# Fitting a nanobody to the strands of LptE

The surface this nanobody covers is a patch of beta strands and adjoining loops on LptE, a bacterial LPS-assembly lipoprotein. It offers a mix of hydrophobic side chains, polar groups, positive charges and exposed backbone.

Target sequence: MKLLSLISLLTLSACGFSPVYGTHSQSAQKSEASATLQQVRITPLANREGQYLRNALIDQFYRNGYPTQPKYQLSIGALSERKTAFDITIDSEATRYQLKISTTLNLVDLASGKNVLKRSIYAVSSYNVLTSEFTTRVSEQNAREAILNDLARQIERQITLYLNQ

Starting nanobody, 117 residues: QVQLQESGGGLVQPGGSLRLSCAASGFTSSIDFTRWYRQAPGEEREFVAFIDDDGSFTNYADSVKGRFTISRDNGKNTLYLQMNSLKPEDTAVYFCVAVDSSFDDSWGQGTQVTVSS

The two are predicted to dock like this:
């Protein structure tokens, strides 16, 4: 009787599962994560692709408004792009390309001034070589934007996991 | 590669003021000064103040808030810490931190601040 009560009390204390992993709906978990993510200041990023990524991050992190007293600062390193032929004709001409964009995320805890998370990340997307150079460039840009949106989602997940540990 | 030099430390009476400076050498233009730390004898290194890359955001440890002011001069690649209303508890070696484009921290040798009557 008393031993079972102690075990129940200990198991209630040991119910340390993060709310992020509960039985909540995906929408409820995302709303909780968004409130936590408002504690993060996102630094400016250089170049057109960096600004695109930052805007995607802002859309994800600041659904409940911009931070007024941030507790963390998120910085993103330079975006490194690589393009690789994926499918090749008999004449050795590419018919598809794979894009890869790599970067590093860095999170600083502003209360301690310490780097608390540093991760290398990448995403890939592909596009077809089309009949016109213009339509091929449009497809390439769409693939690039898909990669940047994927990176934004990866960054959100990494930061959310850190903040809810 | 990057060498940081803190300066401006010294002995001061309680209630006094000091201004610390941190300058970098051995670099071109890719170094960003971000933080001050301090370490008292036998203690762990303690955060003091943070400033972001364009100077638009600052943050302070609670123990120094309202007394210390972090600032930067990007034209001189120099980080400052204005310390007012100094207390004996502020006695420590003060270190600045510069960050490179790979998010690697570089630390100076430190400058001693002693607050004693």
């Amino acid at each position: 009787m008393k031993l079972l009560s102690l075990i129940s009390l200990l198991t209630l204390s040991a119910c340390g599962f993060s709310p992020v992993y509960g039985t909540h709906s995906q929408s409820a978990q995302k709303s909780e994560a968004s409130a936590t993510l408002q504690q993060v200041r996102i630094t400016p990023l250089a170049n057109r692709e960096g600004q695109y990524l930052r805007n995607a991050l802002i859309d994800q992190f600041y659904r409940n408004g911009y931070p007024t007293q941030p507790k963390y600062q998120l910085s993103i390193g330079a975006l490194s792009e690589r393009k690789t032929a994926f499918d090749i004709t008999i004449d050795s001409e590419a018919t598809r390309y794979q894009l890869k964009i790599s970067t590093t995320l860095n999170l600083v805890d502003l209360a301690s001034g310490k780097n608390v998370l540093k991760r290398s990340i990448y995403a890939v997307s592909s596009y077809n070589v089309l009949t016109s150079e213009f339509t091929t460039r449009v497809s390439e840009q769409n693939a690039r934007e898909a990669i940047l949106n994927d990176l934004a989602r990866q960054i959100e997940r990494q930061i959310t996991l850190y903040l809810n540990q | 590669q990057v060498q940081l030099q803190e300066s401006g430390g010294g002995l001061v009476q309680p209630g006094g003021s000091l201004r610390l400076s941190c300058a970098a050498s051995g670099f071109t233009s890719s170094i960003d000064f971000t933080r001050w730390y301090r370490q008292a004898p036998g203690e762990e290194r303690e955060f003091v103040a943070f400033i972001d890359d364009d100077g638009s955001f600052t943050n302070y440890a609670d123990s120094v808030k309202g007394r210390f002011t972090i600032s930067r001069d990007n034209g001189k690649n120099t980080l400052y810490l204005q310390m007012n209303s100094l207390k004996p508890e502020d006695t420590a070696v003060y270190f600045c931190v510069a960050v490179d484009s790979s998010f690697d921290d570089s630390w100076g040798q430190g400058t001693q601040v002693t607050v004693s009557s």

Residues are numbered sequentially along each chain, not by an antibody scheme. Of the nanobody's three binding loops, CDR2 lies against target R41, P70, Q73 and L110, while CDR3 reaches across the strands carrying target S75, T104 and K118. R35 of CDR1 joins framework residues Y37 and F47 at the target's turn from A111 to G113.

Each mutant is made from the best design so far, called the current lead, and compared with it. All structures and binding effects here are computed, and only experiments could confirm them.

## 1. I31T

Problem: Binder I31, in CDR1, has no steady contact with LptE. How should a threonine mutant rank against the starting design?

Solution: Below it in predicted binding, so the start remains the current lead. The mutant cannot be placed confidently on the target. Isoleucine may support the loop's shape in a way that smaller, more polar threonine cannot.

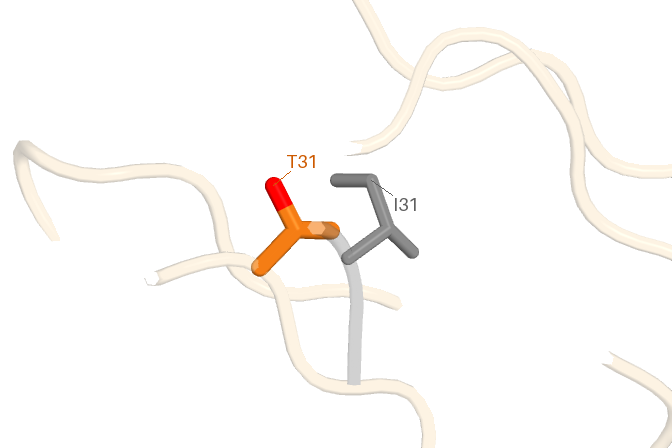
I31T laid onto the earlier pose, with the old side chain gray and the new one orange; target residues, blue in close-ups, are too distant to appear. Only one of the repeated predictions is pictured each time, with dashes for its possible hydrogen bonds; the text counts only contacts that most of the models share.

## 2. T34M

Problem: Binder T34, also in CDR1, makes no lasting target contact. Does a methionine mutant gain or lose affinity?

Solution: It gains a great deal of predicted affinity and becomes the current lead. M34 has no steady target contact either, but its neighbour F33 now rests against target V108. This position usually faces a nanobody's core, so methionine may fill the interior better and settle CDR1.

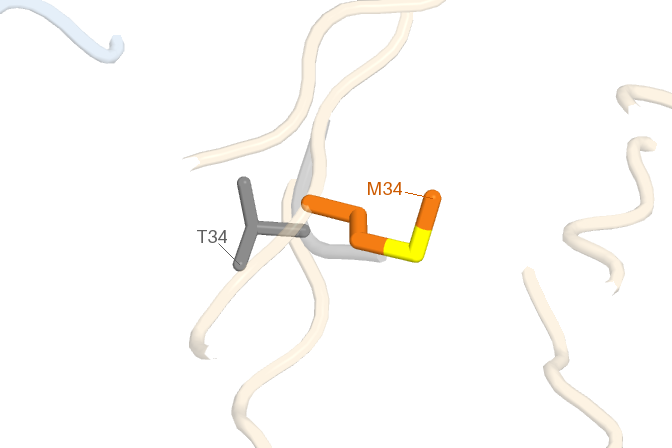
T34M, with no target residue near enough to draw.

## 3. D104N

Problem: Binder D104, in CDR3, forms a salt bridge with target K118. True or false: does D104N make a weaker binder?

Solution: True, it is predicted to be far weaker, and D104 stays. No reliable bound arrangement emerges. Asparagine has nearly the shape of aspartate but no charge, which suggests that attraction to the lysine matters.

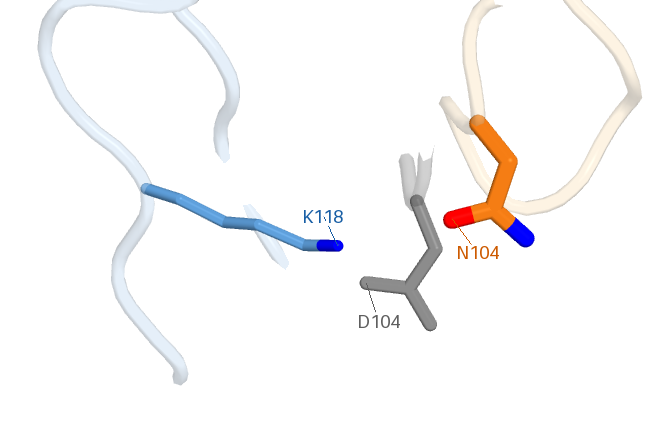
D104N beside target K118.

## 4. F103D

Problem: Binder F103, in CDR3, lies across target S75, I76, G77, T104 and N106. Does aspartate here weaken or strengthen binding?

Solution: It sharply weakens predicted binding and is dropped. The binder's placement becomes uncertain. A broad ring can cover this stretch of strands, whereas a short, charged side chain probably pays to shed its water and covers little in return.

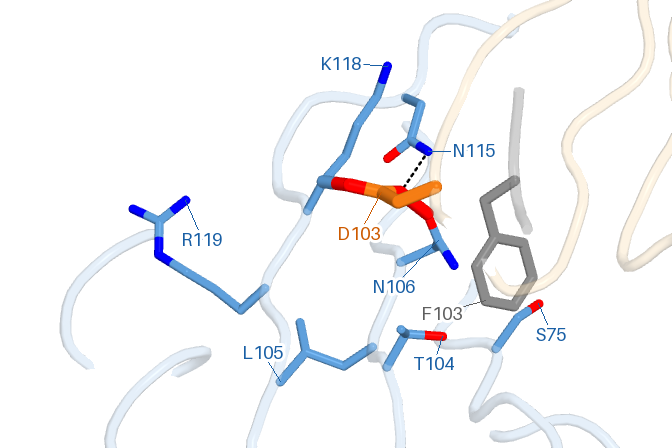
F103D among target residues including S75, T104, N106 and K118.

## 5. F103K

Problem: Lysine replaces the same binder ring that spans target S75 to G77, T104 and N106. How does binding change?

Solution: Modelled binding erodes badly, so F103 stays. K103 touches target T104, hydrogen-bonds to target S120 and makes a backbone hydrogen bond to target K118, while binder S102 loses its own to K118. The new polar contacts apparently cannot replace the ring's broad packing.

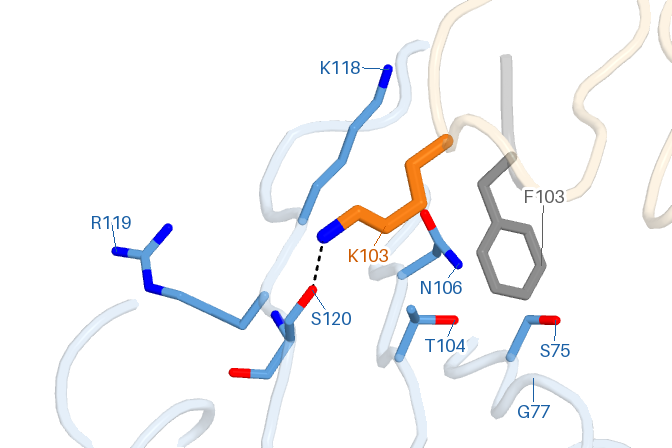
F103K with target residues including T104, N106, K118 and S120.

## 6. F50L

Problem: Binder F50, in CDR2, presses against target Q73 and L110. Is leucine here good or bad for binding?

Solution: Very bad, by the prediction, and the current lead stands. L50 still reaches target L110 but not Q73, and binder F47 loses touch with target A111. Being hydrophobic seems insufficient here without the reach and flat face of the ring.

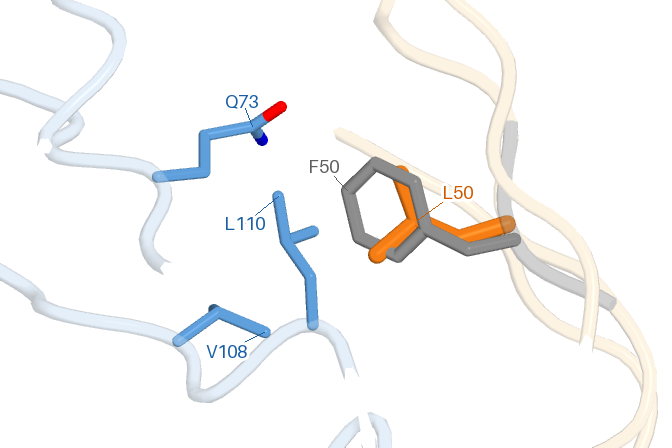
F50L near target Q73, V108 and L110.

## 7. M34D

Problem: Binder M34, which has no steady target contact, becomes aspartate. Where should this mutant rank against the current lead?

Solution: Far below it in computed binding, so methionine is kept. The complex is no longer modelled with confidence. If the side chain faces inward, a buried charge would disturb CDR1, consistent with hydrophobic methionine also outperforming threonine.

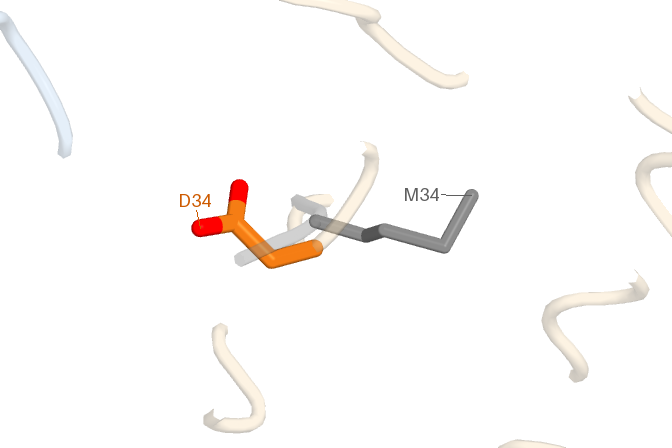
M34D laid onto the earlier pose, with no target residue in drawing range.

## 8. F57Y

Problem: Binder F57, in CDR2, sits against target R41, P70 and L110. Does a tyrosine mutant gain or lose affinity?

Solution: It loses much of its predicted affinity and is set aside. Y57 keeps the same partners, although binder Y37 no longer packs against target G113. These contacts do not readily explain why one added hydroxyl costs so much.

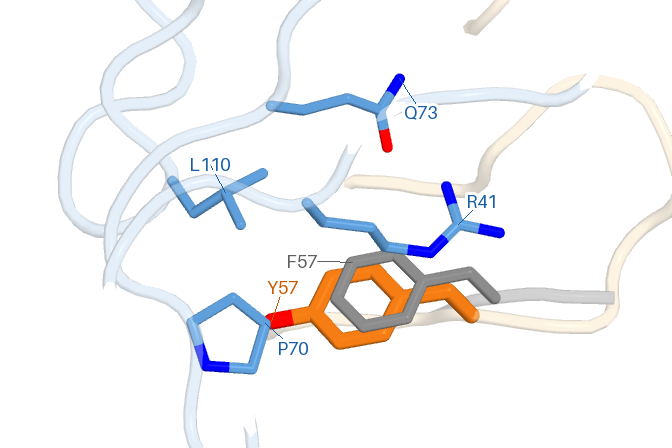
F57Y with target R41, P70, Q73 and L110.

## 9. F33I

Problem: Binder F33, in CDR1, leans on target V108. Is it true or false that F33I weakens binding?

Solution: True, expected binding falls steeply, and the mutation is discarded. The mutant finds no convincing position on LptE. Isoleucine is shorter and branches near the backbone, so it may fail to reach the valine as a ring does.

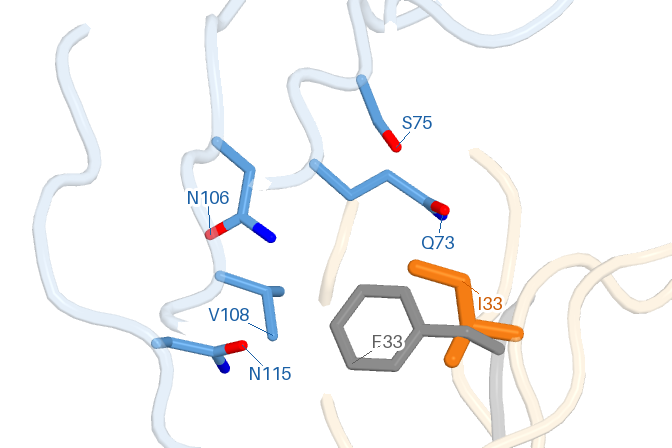
F33I facing target Q73, S75, N106, V108 and N115.

## 10. D104Y

Problem: Tyrosine replaces binder D104, the salt-bridge partner of target K118. Does that weaken or strengthen binding?

Solution: It greatly weakens modelled binding, and aspartate is retained. The bound structure is too uncertain to read contacts from. Both small asparagine and bulky tyrosine fare poorly here, pointing to the missing negative charge as a shared cause.

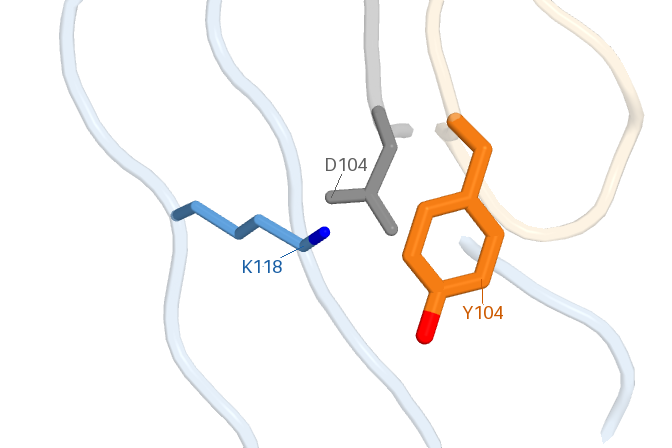
D104Y next to target K118.

## 11. S56G

Problem: Binder S56, in CDR2, only grazes target R41. What does a change to glycine do to binding?

Solution: It erodes predicted binding, so serine stays. G56 has no steady target contact. Losing the light touch may contribute, and glycine's flexibility could also loosen the loop that presents binder D52 and F57.

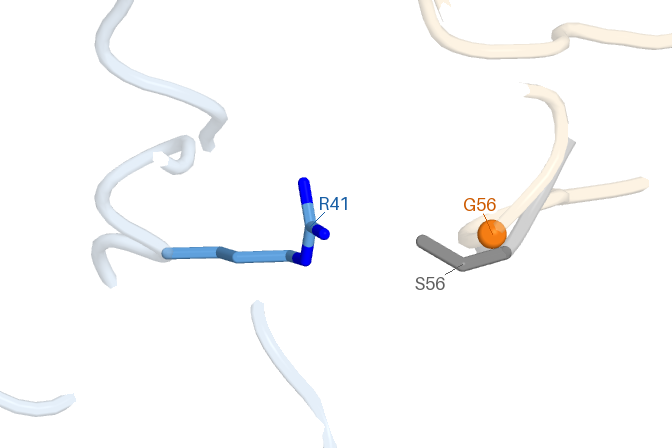
S56G near target R41.

## 12. F33Y

Problem: Binder F33, resting on target V108, gains a hydroxyl as tyrosine. Good or bad for binding?

Solution: Good: predicted binding improves, and F33Y joins T34M in the current lead. Y33 keeps the contact with target V108 and adds both packing and a hydrogen bond with target N106. Tyrosine probably suits this spot because it offers a ring to the valine and a polar tip to the nearby asparagine.

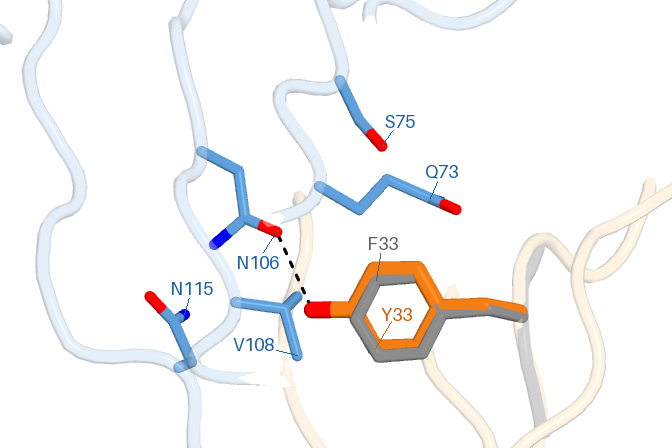
F33Y facing target Q73, S75, N106, V108 and N115.

## 13. S29F

Problem: Binder S29, in CDR1, has no regular partner on LptE. How should a phenylalanine mutant rank against the current lead?

Solution: About level in computed binding, and the mutation is not carried forward. F29 finds no steady partner either, so the extra hydrophobic surface presumably goes unused.

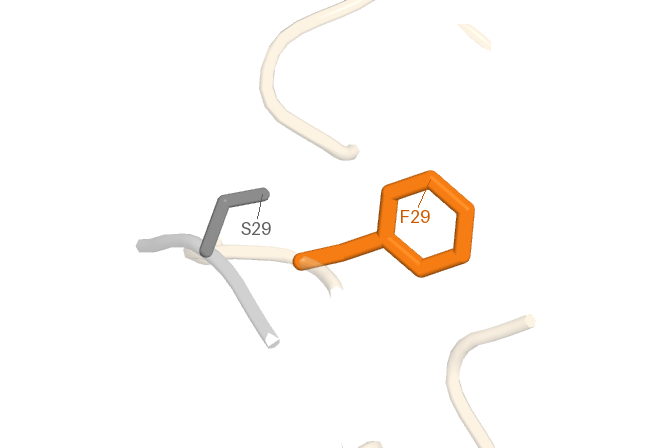
S29F, with the old binder laid onto the new pose and no target residue close enough to show.

## 14. D104E

Problem: Binder D104, paired with target K118, is lengthened to glutamate. Does the mutant gain or lose affinity?

Solution: Neither, as predicted affinity barely moves, and the current lead keeps D104. E104 preserves the salt bridge, though binder S102 loses its backbone hydrogen bond to target K118. Set beside the neutral replacements, this suggests that charge matters more than exact length.

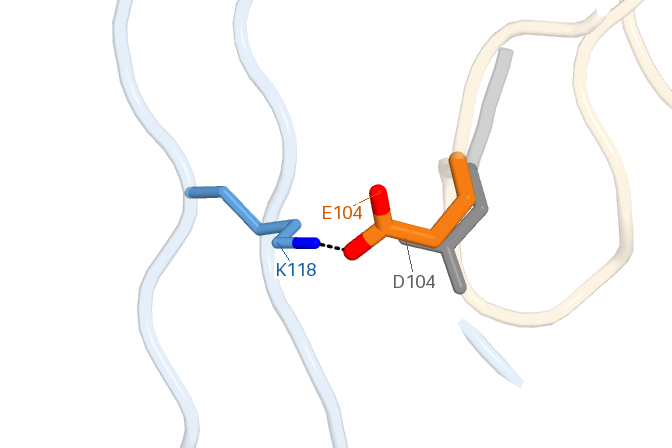
D104E alongside target K118.

## 15. F57L

Problem: Leucine replaces binder F57, which contacts target R41, P70 and L110. True or false: is the result a weaker binder?

Solution: True, it is much weaker in the prediction, so F57 remains. L57 touches the same residues, and binder S56 even gains a hydrogen bond to target R41. The contacts do not account for the loss, but with tyrosine also disfavored, the site may need phenylalanine's particular shape.

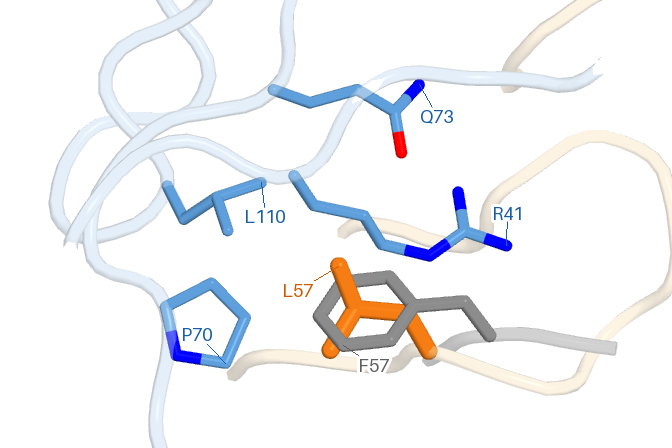
F57L with target R41, P70, Q73 and L110.

## 16. D52W

Problem: Binder D52, in CDR2, makes a salt bridge with target R41. Does tryptophan here weaken or strengthen binding?

Solution: It severely weakens expected binding and is left out. No trustworthy model of the complex results. The mutation removes a charge and adds considerable bulk at once, and either could be responsible.

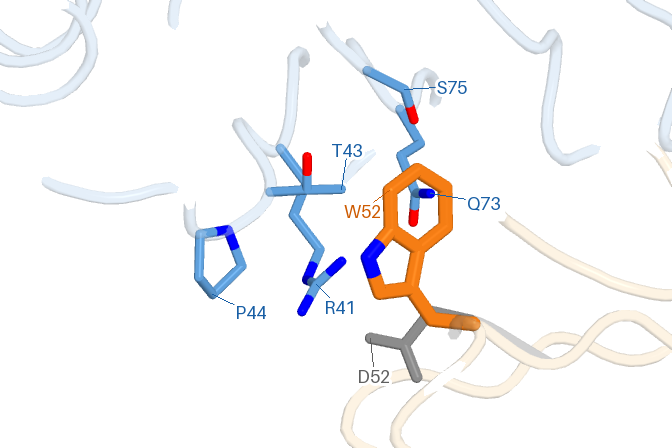
D52W laid onto the earlier pose, with target R41, T43, P44, Q73 and S75.

## 17. V99A

Problem: Binder V99, near the start of CDR3, makes no consistent target contact. How does trimming it to alanine change binding?

Solution: It boosts predicted binding, and this mutant becomes the current lead. A99 has no steady target contact either, so direct interactions offer no explanation. A smaller side chain might let CDR3 settle more comfortably against the strands.

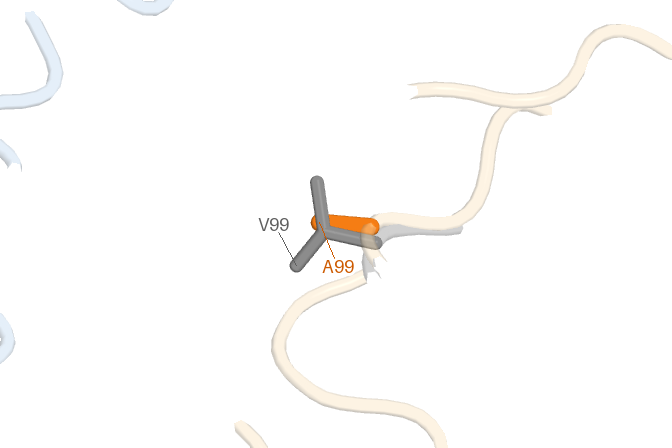
V99A, with no target residue near enough to appear.

## What LptE wants from a binder

The best design overall carries T34M, F33Y and V99A. Its predicted binding is far better than that of the start, and its interface is modelled with confidence.

Final sequence: QVQLQESGGGLVQPGGSLRLSCAASGFTSSIDYMRWYRQAPGEEREFVAFIDDDGSFTNYADSVKGRFTISRDNGKNTLYLQMNSLKPEDTAVYFCVAADSSFDDSWGQGTQVTVSS

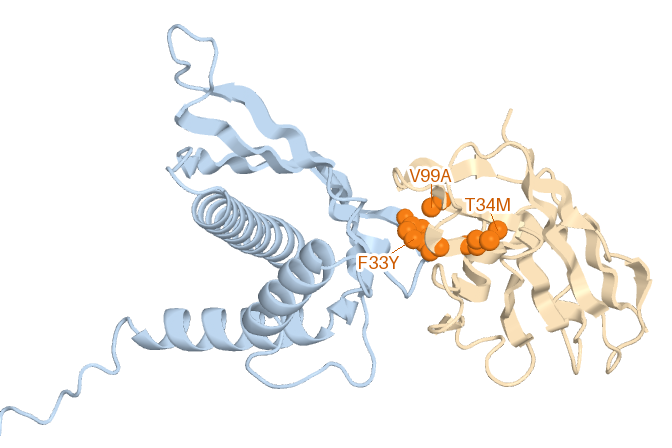
The whole final complex, with LptE pale blue, the nanobody pale orange and the side chains that differ from the start as orange spheres.

The predictions favor aromatic rings spread across this surface. Binder F103 covers the strands around target S75 and T104, F50 meets target Q73, V108 and L110, and F57 fits against target R41, P70 and L110. Phenylalanine beats every replacement tried at those positions. At binder position 33, tyrosine is preferred, probably because target N106 can partner its hydroxyl.

They also favor acids opposite the target's positive charges: binder D52 for target R41, and aspartate or glutamate at binder position 104 for target K118. Binder R35, Y37 and N59 hydrogen-bond to the target backbone between L110 and G113, although no mutant tests their importance.

Behind and beside the contact surface, the predictions prefer binder M34, A99, I31 and S56, which may help shape the loops. They argue against neutralizing the acids, swapping interface rings for aliphatic or charged side chains, adding a hydroxyl at binder position 57, or placing an acid at binder position 34.